The target is a DNA methylase, or possibly one domain of it: MPQKTKHPIYAADLAIDLSSGQESEYFKWFLACLLFGKPIQQDIAKSAYEALTHDGVTSPRSILDTGWDTLVEILDRAHYVRYDFSTATKLLDVSKKCVDEYGSFGRLLDEAGSVDGVVERLEEFSGVGPKTVEIFLRDMRGILQEKFHDEEEGKEEEEEEEMPSE

The starting design is an 84-residue minibinder: GPAADARDRRAILRGYRPGLTIARLQYSARRVQGLINEYERMAAENPDMDRAMRAHIAHELRALRVIYEELLRQLEINRREGRQ

Folding the sequences together gives this model.
């Protein structure tokens, strides 16, 4: 059995497939980052993530439907007990703001226009701090950069190809 | 719809939680009080704590104090009404 080390947590460690391009996988990674962004042992944060997903709590709408008391119970069962109460509140607040302001997590990301825009939007959520965003970007920065950068490079390459050359 | 439901759930968190048993409320209140005490002790005993951790603890304490007051209020309501 491998010893626990100071390795960063990545989406693949949680069986999250960000290469699928699916909004549901992006949100599952963000949900995980909310749990891992606390000063708690990684295996406890992983167990909390797995307990939520096992119960189908994997999207803003499913979080809202689950409700505070049940969220606390799930987190408590996973021994996420230092943060179970405040995290249940944060999950509901984040999910409500996501739905109300953007309609979906996918639109939150897509309409941000840049990686910096995504950071600004995420940090506006109550209780989402720099650590959560740092973890999120470990796996998402490249995906977001490619998406926004390809659009910019495509426009720049078309402009360069139109310029006379020798 | 979902936005109104989420706001209602937060209101329930803040003191309008019908249906919780007295046993569940007592358990949660004791746990929240213990967490508040632990965070207060950590802050008092670690003045060299870095700024990020200090802000984290302050944020957690603010959230927990609101939750604790609502749990105590719900306990008083249930005892006064003799809820089953």
């Amino acid at each position: 059995m491998p010893q626990k080390t100071k390795h960063p947590i990545y989406a693949a460690d949680l069986a999250i497939d960000l290469s699928s391009g699916q909004e549901s996988e992006y949100f599952k990674w963000f949900l995980a980052c909310l749990l891992f962004g606390k000063p708690i042992q990684q295996d406890i944060a992983k167990s909390a993530y797995e307990a939520l997903t096992h119960d189908g709590v994997t999207s803003p709408r499913s979080i809202l439907d689950t409700g505070w008391d049940t969220l606390v119970e799930i987190l408590d069962r996973a021994h996420y007990v230092r943060y179970d109460f405040s995290t249940a509140t944060k999950l509901l607040d984040v999910s409500k703001k996501c739905v109300d302001e953007y309609g979906s997590f996918g639109r939150l990301l897509d309409e941000a226009g840049s990686v910096d825009g995504v950071v600004e939007r995420l940090e506006e959520f109550s209780g989402v701090g720099p650590k959560t965003v740092e973890i999120f970007l470990r796996d998402m920065r490249g995906i977001l950069q490619e998406k926004f950068h390809d659009e910019e490079e495509g426009k720049e390459e078309e402009e360069e190809e139109e310029m006379p050359s020798e | 719809g979902p936005a109104a439901d989420a706001r209602d759930r937060r209101a329930i968190l803040r003191g309008y939680r019908p249906g919780l048993t007295i046993a569940r409320l007592q358990y949660s209140a004791r746990r929240v009080q213990g967490l508040i005490n632990e965070y207060e002790r950590m802050a008092a005993e670690n003045p060299d704590m870095d700024r990020a951790m200090r802000a984290h603890i302050a944020h957690e304490l603010r959230a927990l104090r609101v939750i604790y007051e609502e749990l105590l209020r719900q306990l008083e309501i249930n005892r006064r009404e003799g809820r089953q």

The target's site combines aromatic side chains (W68, Y83 and F85) with charged ones (K38, D69, R82 and D84), and all three binder helices reach it. Every structure and outcome here is a model's prediction, plausible but not experimentally verified. Each variant is built on and compared with the current lead, the best design so far.

We begin with H to Y at position 56, in helix 3, where the histidine rests against target P39 and Y83 and hydrogen-bonds to Y83. This variant is predicted to be a worse binder than the starting design. Tyrosine still touches Y83 but loses the hydrogen bond and the P39 contact, suggesting that the smaller ring fits better. H56 stays.

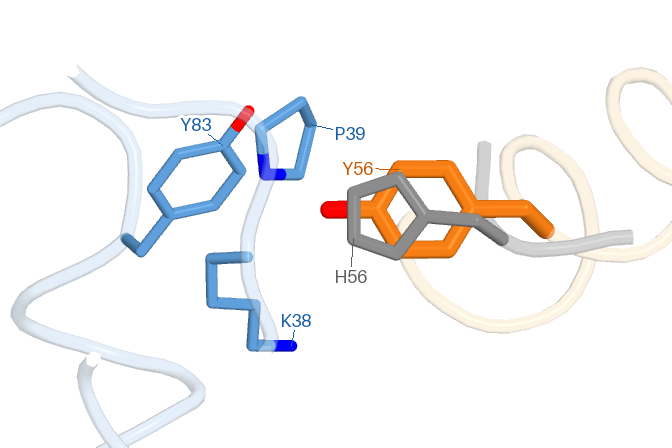
H to Y at position 56, with the old side chain gray, the new one orange, and target K38, P39 and Y83 blue. Only one of the repeated predictions is pictured each time, with dashes for its possible hydrogen bonds; the description keeps to bonds found in a majority of the models.

Next, in helix 2, come R to P at position 24 and R to E at position 31. R24 forms a salt bridge with target D69, while R31 pairs with target D84, hydrogen-bonds to the V81 backbone and lies against F85. Together, the mutations are expected to impair binding severely, and both are dropped. The model cannot place this binder reliably. Proline may distort the helix and glutamate may repel D84, but their effects cannot be separated.

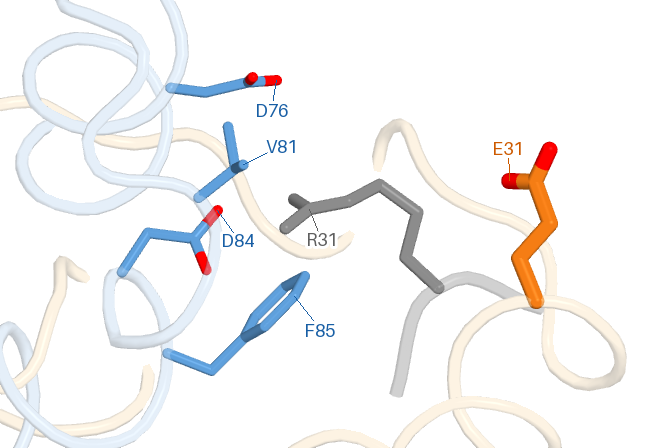
R to E at position 31, overlaid on the earlier pose, with target D76, V81, D84 and F85.

In helix 1, R to N at position 17 replaces an arginine that leans on target W68. Given this mutation, the model expects improved binding, so it joins the current lead. N17 only grazes target D69, binder L13 shifts from target W68 to K96, and binder S28 leaves target F85. These contacts do not readily explain the gain.

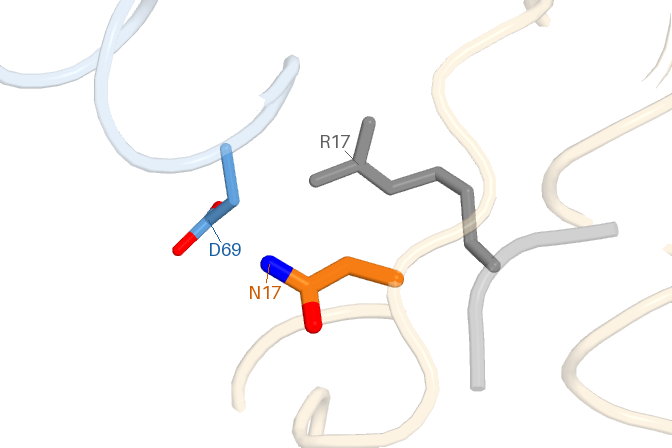
R to N at position 17 near target D69, with the old binder overlaid on the new pose.

L to H at position 20 changes a loop residue that sits against target D69. The mutation is a predicted loss for binding and is set aside. Histidine adds a hydrogen bond to D69, while binder L13 loses target K96. The new bond may not repay the cost of stripping water from polar groups.

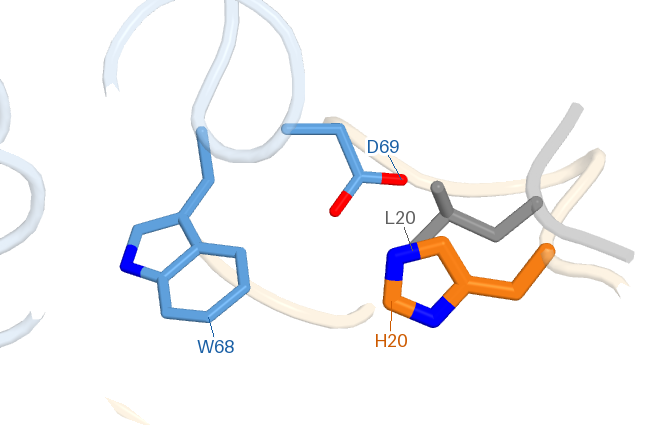
L to H at position 20, beside target W68 and D69.

Now consider R to L at position 9, in helix 1. The arginine forms a salt bridge with target D100 but also lies against the positively charged K96. The modeled complex suggests much tighter binding, and this variant becomes the current lead. L9 meets target T89, binder I12 reaches target D93, and binder D8 pairs with target K97 despite approaching D93. Binder L13 leaves K96. Removing the repulsion probably lets the helix settle into better nonpolar packing.

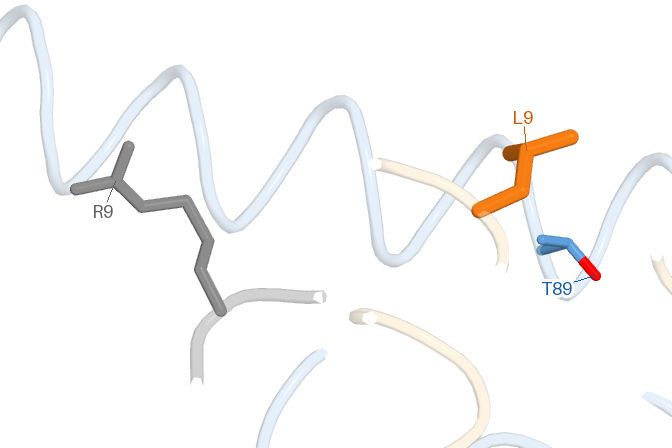
R to L at position 9 near target T89, with the old binder overlaid on the new pose.

Y to W at position 16 is combined with L to H at position 20. Y16 touches target L64, L92 and K96 and shares a backbone hydrogen bond with W68; L20 touches target D69. In the model, this binder falls far short of the current lead and is discarded. W16 lies against target W68 and D69 instead, H20 again bonds to D69, and binder N17 loses a W68 contact present in the lead. Tryptophan may be too bulky for the tyrosine's place, though H20 was already unfavorable alone.

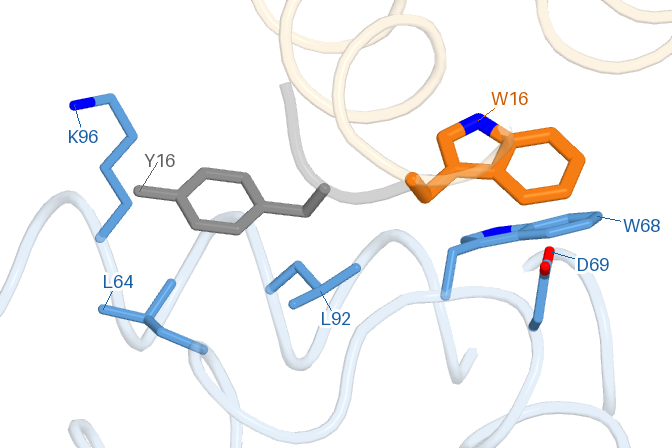
Y to W at position 16, among target L64, W68, D69, L92 and K96.

D to S at position 8 removes an aspartate that pairs with target K97 but sits near the like-charged D93. The variant is predicted to be about as good a binder as the current lead, which keeps D8. Serine hydrogen-bonds to D93, and that bond, with the relief of repulsion, plausibly offsets the lost salt bridge.

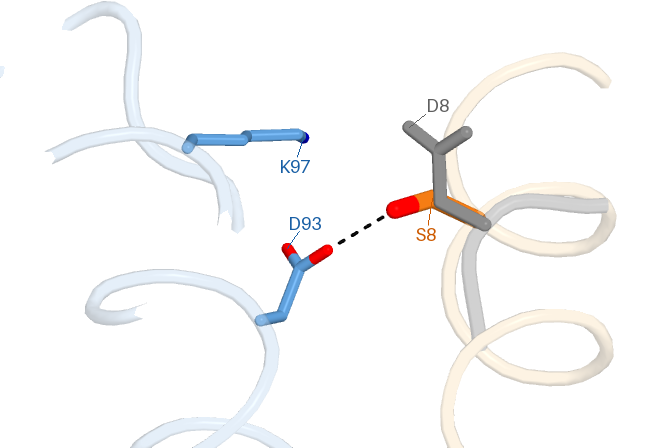
D to S at position 8, with target D93 and K97.

Another variant pairs L to T at position 13 with E to H at position 60. In the current lead, L13 touches target W68, while E60 pairs with target K38, rests on Y83 and hydrogen-bonds to S86. Introduced together, the mutations greatly impair predicted binding, and neither is kept. No dependable binding arrangement emerges. Losing either the leucine's packing or the glutamate's polar network could be responsible.

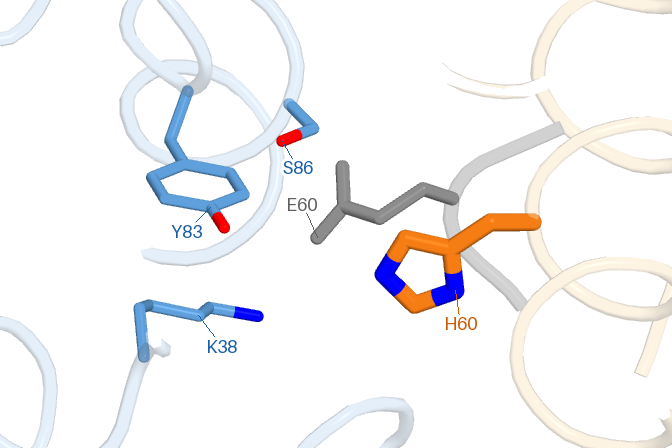
E to H at position 60, overlaid on the earlier pose, with target K38, Y83 and S86.

L to Q at position 64 alters a residue of binder helix 3 that only brushes target F85. Here the model expects essentially unaltered binding, so leucine remains. Glutamine lightly touches target R82, F85 and S86, while binder I12 gains target T89 and binder I67 gains S86. The position seems too peripheral for this swap to matter.

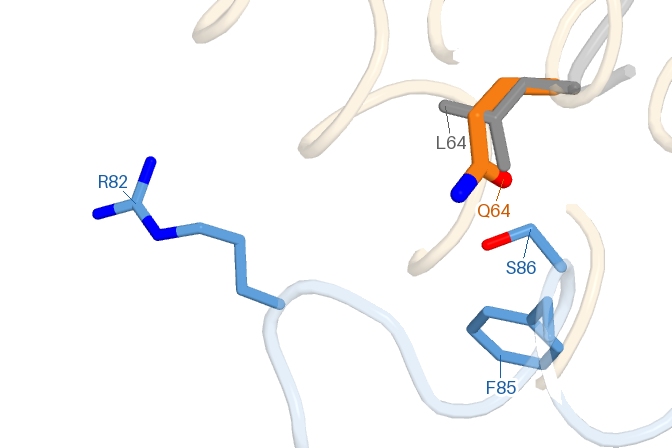
L to Q at binder position 64, near target R82, F85 and S86.

Back in helix 1, take I to K at position 12 with L to V at position 13. I12 nestles against target L92, D93 and K96, and L13 against target W68. The pair is a large computed loss for binding and is not retained. K12 scarcely reaches D93, and V13 has no stable partner. Binder D8 loses its salt bridge, and binder Y16 and R24 lose packing against target L64 and D69, respectively. This helix face probably needs nonpolar bulk, though neither mutation is tested alone.

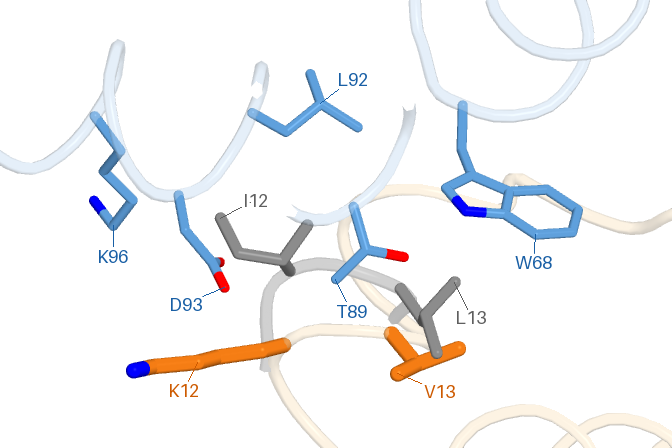
I to K at position 12 and L to V at position 13, with target W68, T89, L92, D93 and K96.

D to S at position 8 returns alongside S to N at position 28. D8 pairs with target K97, and S28, in helix 2, touches target F85. The modeled complex suggests looser binding, so the current lead stands. S8 again bonds to target D93, N28 contacts target W68 and F85 and hydrogen-bonds to D69, and binder H59 loses target G127. Since S8 alone was neutral, asparagine is the likely cause, perhaps by crowding the aromatic rings.

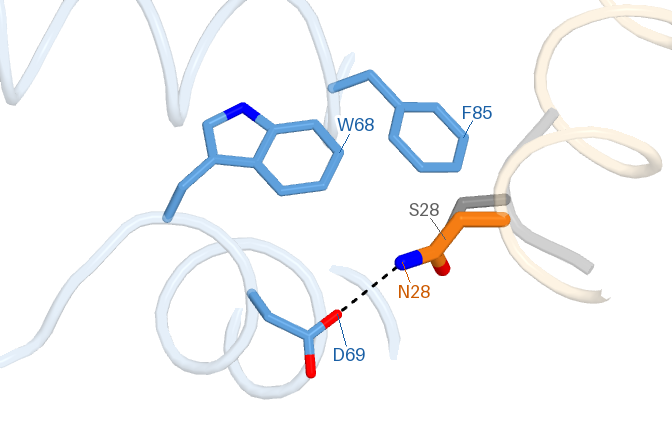
S to N at position 28, with target W68, D69 and F85.

Next are R to Y at position 24 and H to L at position 56, replacing the partner of target D69 and that of target P39 and Y83. The binder bearing both is predicted to underperform the current lead and is dropped. Y24 touches D69 without a salt bridge, and L56 keeps only P39. Either lost polar interaction could contribute.

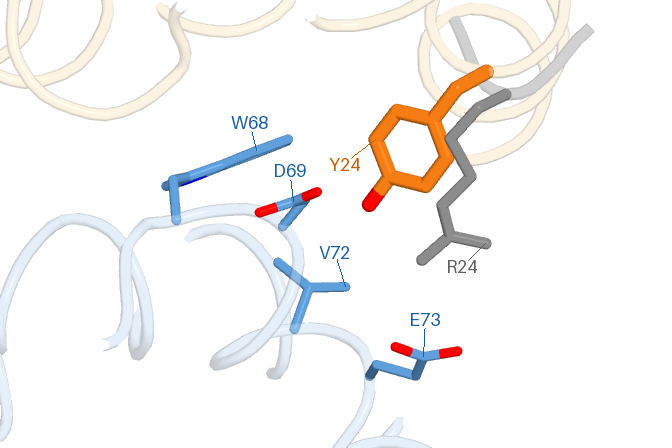
R to Y at position 24, with target W68, D69, V72 and E73.

D to E at position 5 and A to V at position 63 enlarge residues that just skim target S126 and S86, respectively. This variant is predicted to be a better binder and becomes the current lead. E5 rests against S126 and hydrogen-bonds to it, while V63 presses on S86. Binder L13 gains target T89, and binder H59 loses target G127. Extra reach plausibly closes small gaps, but neither mutation can be credited alone.

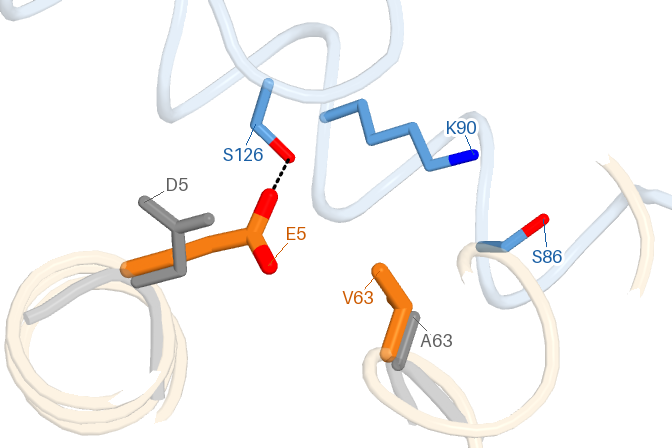
D to E at position 5 and A to V at position 63, with target S86, K90 and S126.

In helix 2, R to Q at position 24 accompanies L to Q at position 35. R24 pairs with target D69, and L35 lies on target F85. Together they have no appreciable effect on modeled binding and are not carried forward. Q24 makes no lasting contact, whereas Q35 keeps F85 and hydrogen-bonds to target D84 and the V81 backbone. Binder I67 also gains target T89. Gains may balance losses, or the D69 salt bridge may matter little.

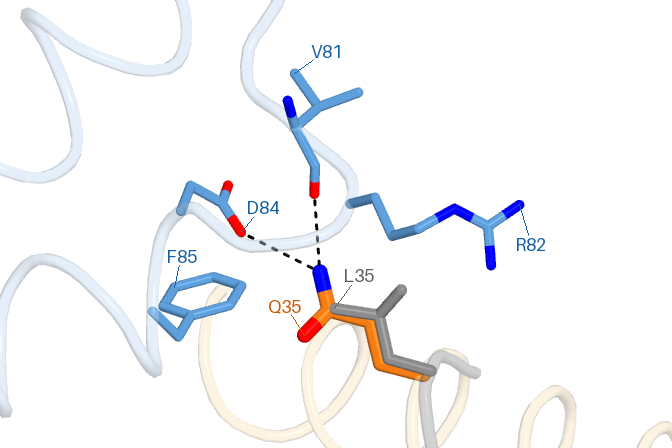
L to Q at position 35, with target V81, R82, D84 and F85.

Now take N to L at position 17 with Y to F at position 39. N17 touches target W68, and Y39, in helix 2, touches target R82. The binder bearing both outperforms the current lead in the prediction, and both are kept. L17 stays on W68, and F39 contacts target Y83 as well as R82. Binder Y16 moves its packing from target L64 and K96 to G67 and W68, and its hydrogen bonding from the W68 backbone to that of L64. More hydrophobic side chains probably suit these aromatic neighbors, though each mutation's share is unknown.

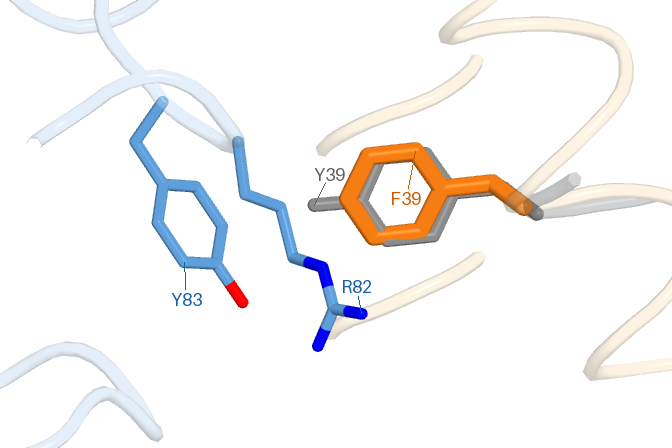
Y to F at position 39, with target R82 and Y83.

That variant, carrying E5, L9, L17, F39 and V63, is the best overall and is predicted to bind far better than the start: GPAAEARDLRAILRGYLPGLTIARLQYSARRVQGLINEFERMAAENPDMDRAMRAHIAHELRVLRVIYEELLRQLEINRREGRQ

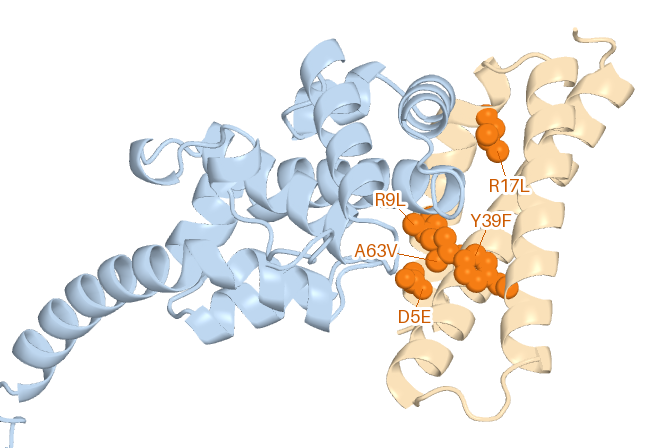
The final complex, with the target pale blue, the binder pale orange and side chains that differ from the start as orange spheres.

For this target, the predictions favor a largely nonpolar face on helix 1, with binder L9, I12, L13, Y16 and L17 covering the surface around target W68, T89 and L92. Leucine in place of arginine at position 9 has the strongest individual support. Around target Y83 and F85, the preferred design combines packing from binder V32, F39 and I67 with a small S28 and the polar interactions of R31, H56 and E60. Binder E5 and V63 reach the target's serines. Many of these preferences rest on paired mutations or on contacts alone.

The model tolerates serine at binder position 8, glutamine at 64, and glutamines at 24 and 35 together. It argues against tyrosine at 56 and histidine at 20 and, less directly, against positive charge near target K96, negative charge facing target D84, proline in helix 2, and extra bulk at binder positions 16 and 28. An added hydrogen bond is not by itself a sign of better predicted binding.